Mutating a nanobody against an aryl-sulfate sulfotransferase

The target was a protein from Alphaproteobacteria listed as an aryl-sulfate sulfotransferase, and the sequence used may be just one domain of it. Its site was a largely helical surface, with nonpolar side chains bordered by charged ones.

Target sequence: MRKRSISIKGHRTSILLEPEFWTALDDAARRRGVSLPLLIAEIDQARMKSAPAPGLASALRVFALAELNPSGARLEP

Starting nanobody: QVQLQESGGGLVQPGGSLRLSCAASGRSLSDQNVSWFRQAPGKEREFVAVALGRGKPPFYADSVQGRFTVSRDDAKNTVYLQMNSLKPEDTAVYYCAILKRTSPLTYLAYWGQGTQVTVSA

Co-folded model of the target and the binder:
Amino acid sequence: MRKRSISIKGHRTSILLEPEFWTALDDAARRRGVSLPLLIAEIDQARMKSAPAPGLASALRVFALAELNPSGARLEP
Amino acid sequence: QVQLQESGGGLVQPGGSLRLSCAASGRSLSDQNVSWFRQAPGKEREFVAVALGRGKPPFYADSVQGRFTVSRDDAKNTVYLQMNSLKPEDTAVYYCAILKRTSPLTYLAYWGQGTQVTVSA
Repeated sequence: MRKRSISIKGHRTSILLEPEFWTALDDAARRRGVSLPLLIAEIDQARMKSAPAPGLASALRVFALAELNPSGARLEP
Repeated sequence: QVQLQESGGGLVQPGGSLRLSCAASGRSLSDQNVSWFRQAPGKEREFVAVALGRGKPPFYADSVQGRFTVSRDDAKNTVYLQMNSLKPEDTAVYYCAILKRTSPLTYLAYWGQGTQVTVSA
């Protein structure tokens, strides 16, 4: 587990994830041309639309796993 | 559509072992990442392990690192979760899933129906 402090909507939040997830999230932010805090804030907002809403760390892991899927360059029907 | 079916769950004593299977139908698992999650009653679903495609090494949640091993048998279109040194806190319904990006902001999740693992003395 690796803890990182991320500013979300003006609040510093400590997030604990396995290192492989941090690598995936950093890479995803870079590919999208946004900062990691901005990407995490978007994921944080999106998770709140689920019922029940997953915790932030859980939502980040799911996002990272989807980003790691090798078929992500071209999606099949 | 891809359909996933977990099997191999059961009742086991602490320190015991079980091997879970995630069999796919409808599509090949070749090159697909297949994730394992678990959910105990009253708790949210949590990540356990992922079998990466394309020969990449798998990785695990810290809580299971060194005790659980994923493997794949592409000829049987199946992914396995070998669980050793089981503890009562491993008691949960175990799910396998494929998580695929469909657009920059959209993802699909294909979940199995789950298999119960119970670890009690």

Every structure and outcome here came from a prediction model, and nothing was measured in the lab. Residues are numbered sequentially along each chain, with no antibody scheme.

At the start, the nanobody's F37, F47, V50 and L99 gathered around the target's L65, while its F59 lay against the target's E20, F21 and L68. A script chose the mutations, applying each set to the best design so far.

The first variant, D31T/R101P, was about as likely to bind as the start, by the model, and was not kept. Position 31 in CDR1 only grazed the target's P70 with either side chain. In CDR3, proline sat more closely against the target's A66 than arginine had, with no net benefit to the pair.

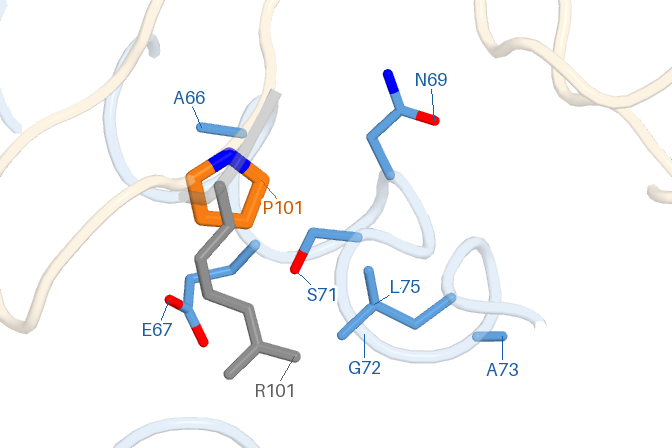
R101P near the target's A66 and E67, with the old side chain in gray, the new one in orange and target residues in blue. Dashes in these pictures mark polar contacts in a single prediction; the description keeps to bonds found in a majority of the models.

N33T/S103P was more likely to bind, by the model, and became the best design so far. T33 in CDR1 preserved asparagine's hydrogen bond to the target's L68 backbone, settled against the target's N69 and bonded to it through its own backbone. The nanobody's L52 and L105 also gained contact with the target's L68 and F63, respectively. Position 103 in CDR3 had no lasting contact either way, though proline may have stiffened the loop.

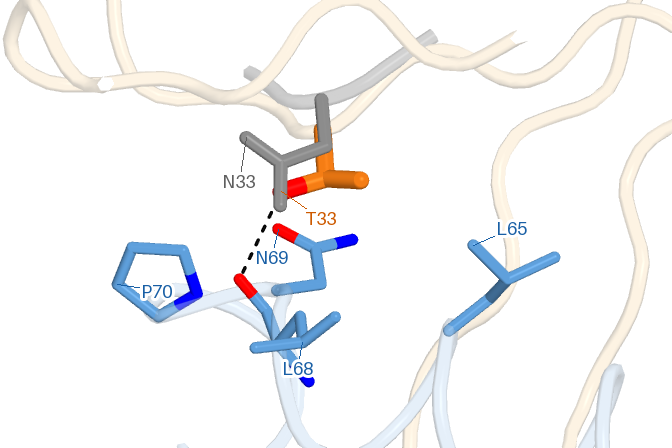
N33T beside the target's L68 and N69.

Q32L/S35L/Y107W came out far less likely to bind, and the model could not place it reliably. Q32 had hydrogen-bonded to the target's N69 and S71, which a leucine side chain cannot do. The other two mutations added bulk near the target's L65 and V62, so crowding was also possible.

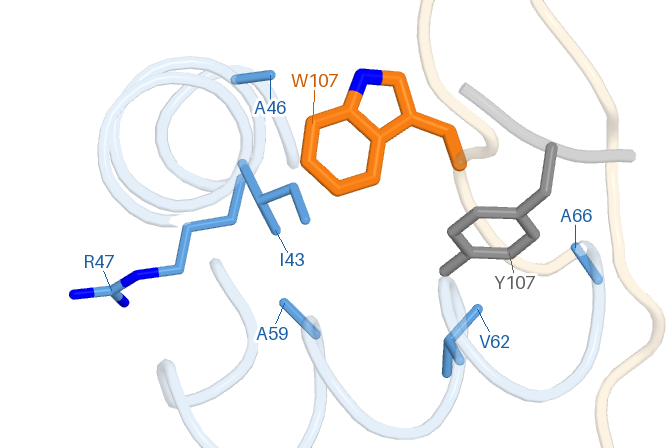
Y107W with the target's A59, V62 and A66.

Q32E/T33S/K100Q left the predicted chance of binding essentially unchanged and was set aside. Glutamate and serine reproduced the contacts of glutamine and threonine, as similar polar side chains often can. In CDR3, Q100 traded lysine's contact with the target's G72 for a hydrogen bond to its S71.

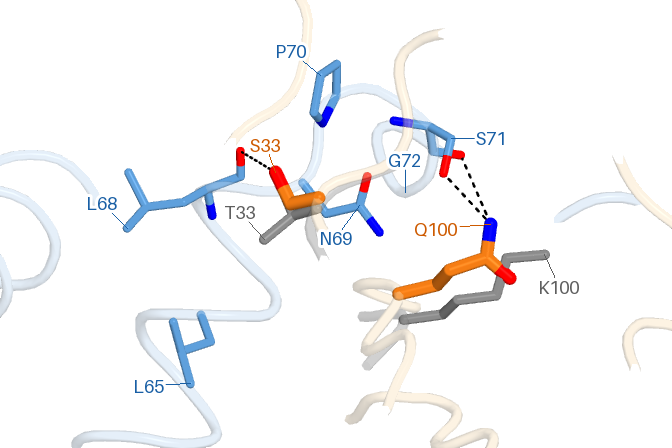
K100Q and T33S among the target's L68, N69, S71 and G72.

With Q32Y/L99I, the model found binding much less likely. The pose shifted, with Y32 reaching the target's R74 and E76 instead of N69 and S71. I99 still covered the target's V62, L65 and A66, but both it and the nanobody's T33 lost their bonds to N69. The new contacts apparently did not make up for that network.

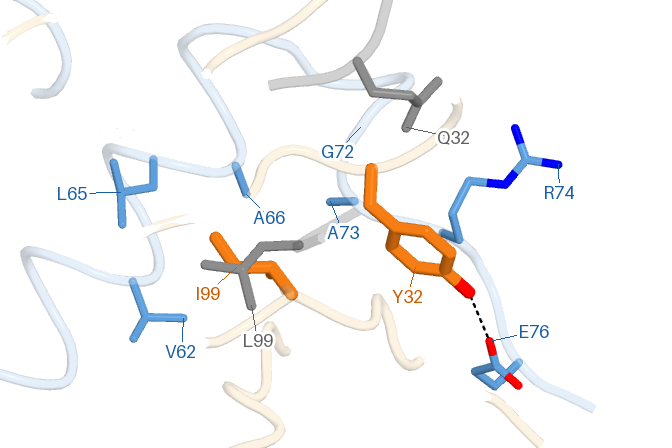
L99I and Q32Y with the target's V62, L65, A66, R74 and E76.

L52F/L99E/Y107V was also far less likely to bind, by the model, which gave no dependable pose. L99E put a charge where leucine had covered the target's nonpolar V62, L65 and A66, a plausible cause. The changes to L52 in CDR2 and Y107 in CDR3, which had touched the target's L68 and V62, may have contributed.

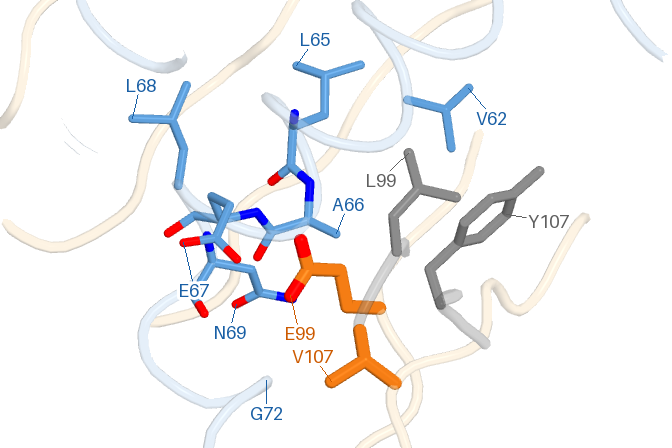
L99E and Y107V, laid onto the earlier design's pose, near the target's V62, L65 and A66.

For D31S/L52I/F59I, the modelled likelihood of binding fell sharply. S31 stayed peripheral, as aspartate had been. In CDR2, I52 only brushed the target's L68, and I59 kept the target's E20 and F21 but no longer reached L68. Loosening the cover on that leucine probably hurt.

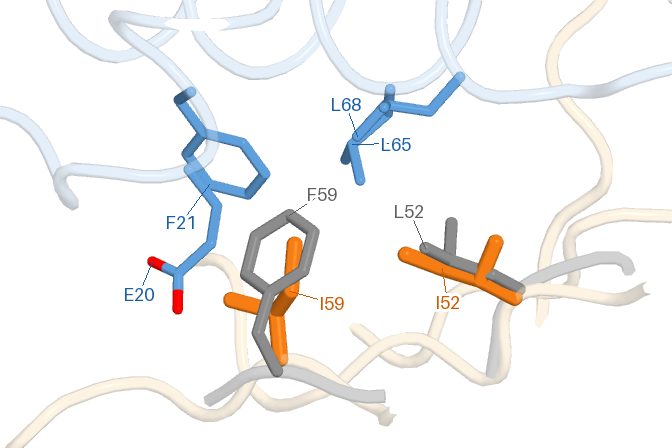
F59I and L52I by the target's E20, F21 and L68.

The model rated K56R/K100V/Y107P more likely to bind, and all three mutations were carried forward. K56 in CDR2 had lacked a stable partner, whereas arginine hydrogen-bonded to the target's L68 backbone. V100 swapped the target's G72 for its nonpolar L75, and P107 touched the target's A66 as well as V62. The nanobody's R101 exchanged a salt bridge with the target's E67 for a bond to that residue's backbone, and moved away from the target's like-charged R32. No single mutation could be credited.

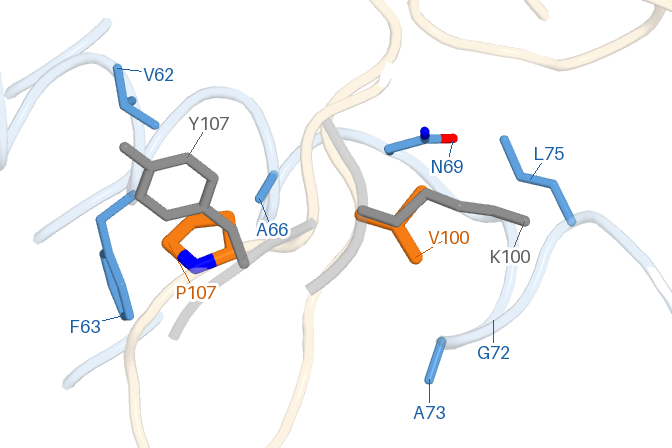
K100V and Y107P with the target's V62, A66, G72 and L75.

Q32Y/R101P/T106L was less likely to bind than this new best, by the model. Tyrosine gave up glutamine's bond to the target's S71 to lie along its A73, R74 and L75. Proline lost arginine's hydrogen bonds to the backbone of the target's E67 and N69. L106 in CDR3 gained firmer contact with the target's A46, seemingly too little compensation.

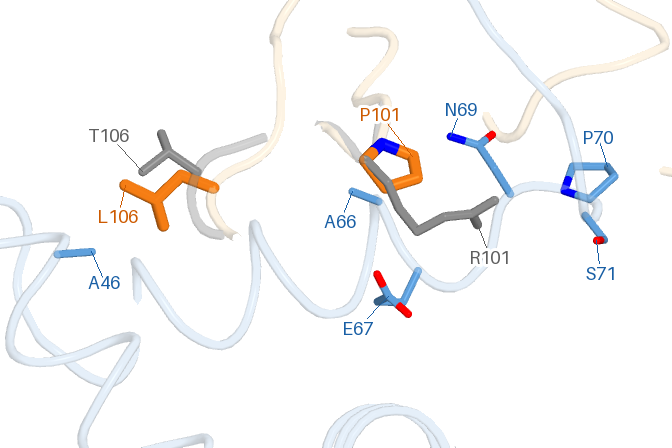
R101P and T106L near the target's A46, A66, E67 and N69.

Q32Y/R54G/V100N made binding far less likely in the prediction. Y32 touched the target's S71 without the old hydrogen bond, and glycine in CDR2 gave up arginine's contact with the target's P70. N100 still met the target's L75, now with a polar group, and also reached its G72.

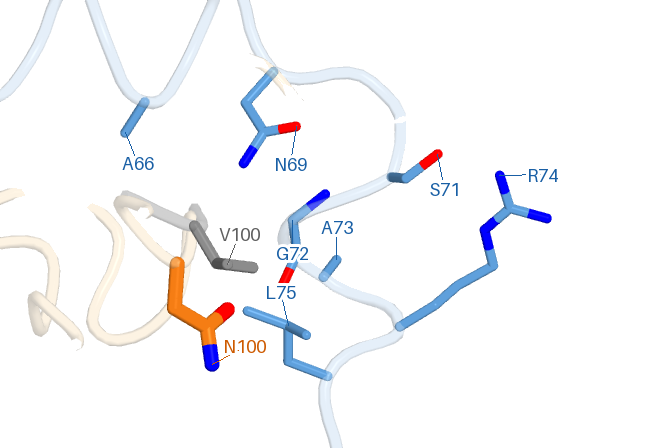
V100N beside the target's G72 and L75.

L52T/F59N/T106D was much less likely to bind, by the model, and had no trustworthy placement. Smaller polar residues replaced two nonpolar side chains covering the target's L68, probably a poor trade. T106 had only skimmed the target's A46.

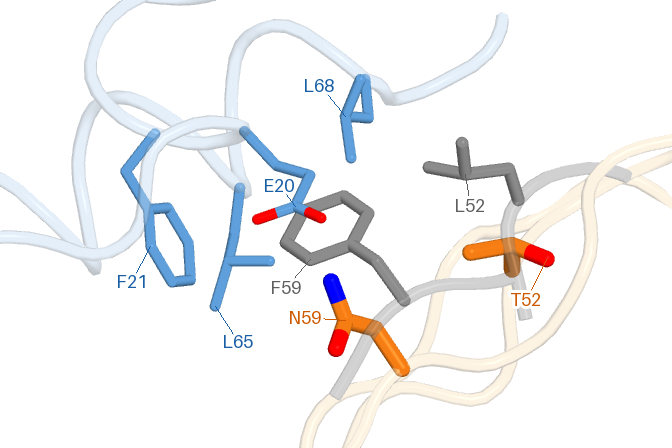
F59N and L52T with the target's E20, F21 and L68.

R27N/F59G/L105E likewise had far lower predicted odds of binding and no reliable pose. R27 in CDR1 had rested on the target's L75. Glycine removed the ring covering the target's F21 and L68, and L105 in CDR3, which had met the target's E42, I43 and F63, became an acid that E42 could repel.

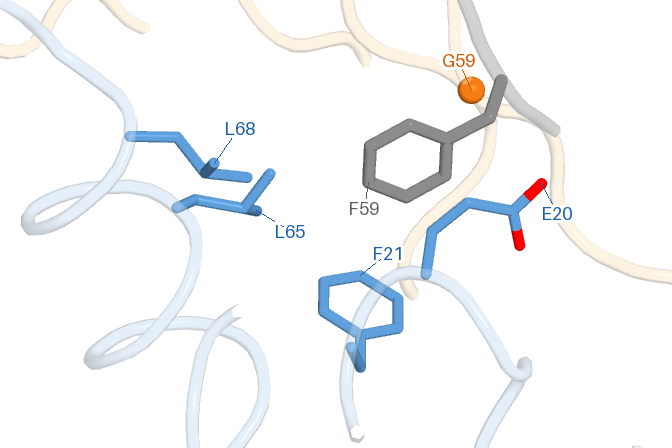
F59G, laid onto the earlier design's pose, by the target's E20, F21 and L68.

By the model, T33N/L99I/R101P was less likely to bind. Restoring asparagine removed position 33's contacts with the target's N69, and the nanobody's L52 slipped off the target's L68, undoing earlier gains. P101 again lacked arginine's hydrogen bonds, while I99 kept leucine's contacts.

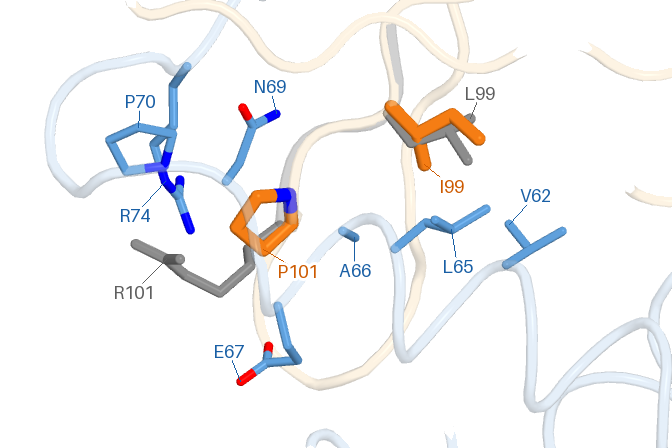
R101P and L99I with the target's V62, L65, A66, E67 and N69.

R27Q/R54F/P107S raised the modelled likelihood of binding and became the best design so far. Q27 held on to the target's L75 and added a hydrogen bond to its E76 backbone, while the nanobody's D31 and Q32 drew in against the target's S71. F54 touched the target's P70 more lightly than arginine had, and S107 eased off its V62 and A66. The gain may therefore have come from CDR1, though nothing isolated it.

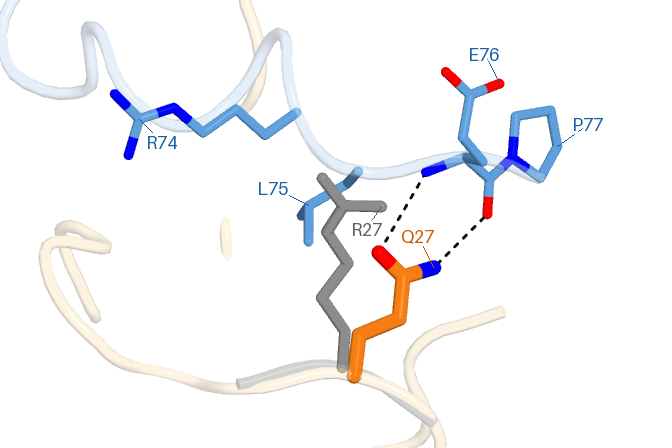
R27Q beside the target's L75 and E76.

Q27R/L99I/S107P was less likely to bind, by the model. R27 lost the bond to the target's E76 backbone, and the nanobody's Q32 lost touch with the target's L75. I99 matched leucine's contacts, and P107 pressed against the target's V62, F63 and A66, so closer contact there did not ensure a better design.

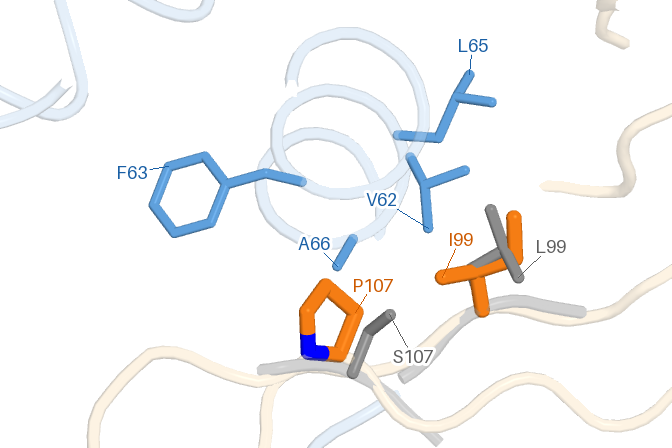
L99I and S107P against the target's V62, F63, L65 and A66.

T33Y/F54W/F59Y was predicted to be far less likely to bind, with its position left uncertain. All three side chains grew. A ring at 33 may not have fitted where threonine nestled by the target's L68 and N69, though the bulkier W54 near its P70 or the hydroxyl of Y59 near its F21 could also have mattered.

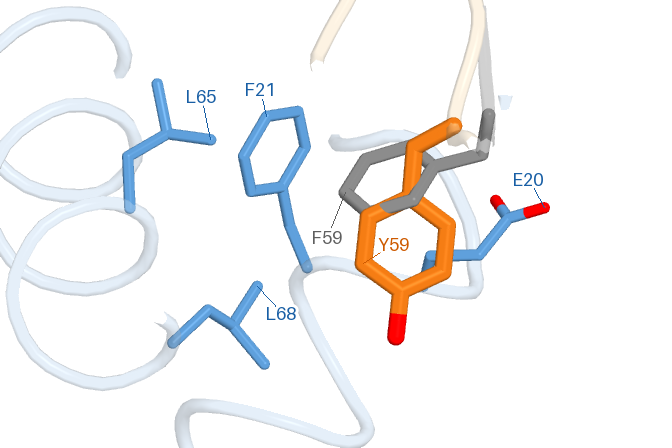
F59Y, laid onto the earlier design's pose, near the target's E20, F21 and L68.

Q27R/Q32Y/T106A sharply reduced the chance of binding, by the model. R27 left the target's L75, and Y32 touched the target's S71 but lost glutamine's hydrogen bonds to N69 and S71. The nanobody's T33 lost its hydrogen bonds too, suggesting that CDR1 had been dislodged. Position 106 stayed clear of the target.

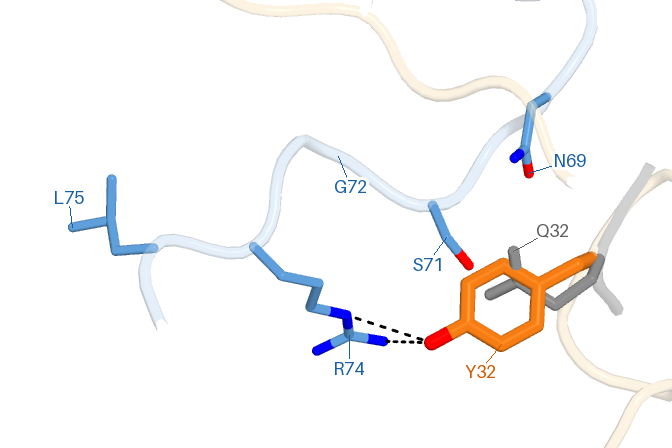
Q32Y with the target's N69, S71 and L75.

T33R/L105R was far less likely to bind, and the model could not settle on a pose. Long, charged side chains replaced the compact threonine beside the target's L68 and N69 and the leucine against its E42 and F63. Either could have been a poor fit.

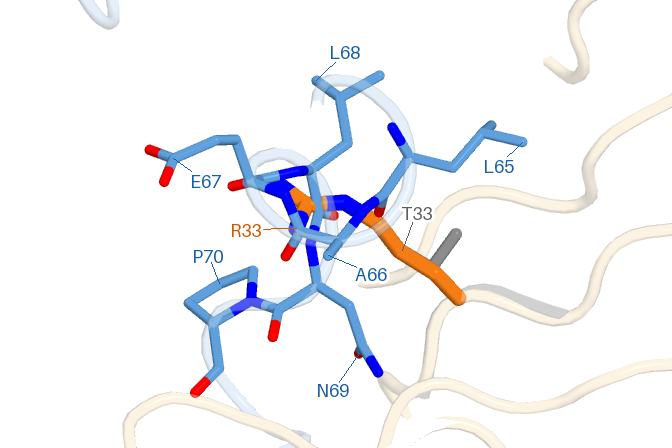
T33R, laid onto the earlier design's pose, by the target's L68 and N69.

The best design overall was the one produced by R27Q/R54F/P107S, which differed from the start by R27Q/N33T/R54F/K56R/K100V/S103P/Y107S. By the model, it was far more likely to bind than the starting nanobody, and its interface was predicted with confidence.

Final nanobody: QVQLQESGGGLVQPGGSLRLSCAASGQSLSDQTVSWFRQAPGKEREFVAVALGFGRPPFYADSVQGRFTVSRDDAKNTVYLQMNSLKPEDTAVYYCAILVRTPPLTSLAYWGQGTQVTVSA

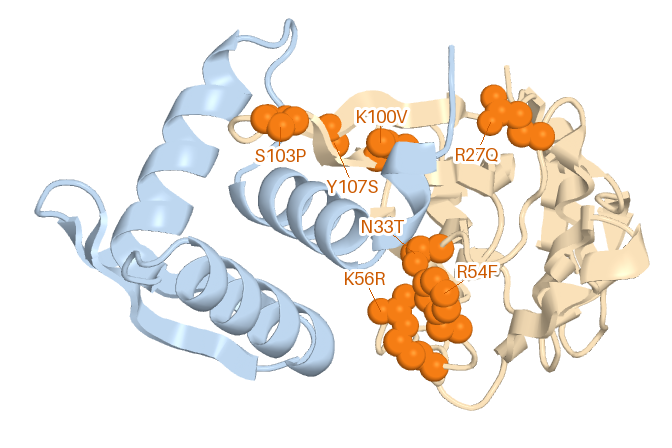
The final complex, with the target in pale blue, the nanobody in pale orange and side chains that differ from the start as orange spheres.

The predictions favored nonpolar cover for the target's helical face: the nanobody's F37, F47, V50 and L99 around the target's L65, its L52 and F59 on the target's L68, and its L105 on the target's F63. Every variant that changed 52, 59, 99 or 105 did worse, even with isoleucine, although always alongside other mutations.

From the target's L68 to E76, the predictions favored hydrogen bonds, many to the backbone. That meant a small hydroxyl-bearing residue at nanobody position 33 and glutamine or glutamate at 32, with Q27 and R56 supplying further bonds in the best design. Positions 100 and 107 accepted several kinds of side chain. The changes to avoid, on this evidence, were tyrosine or leucine at 32, large residues at 33, charges at 99 or 105, and loss of the phenylalanine at 59.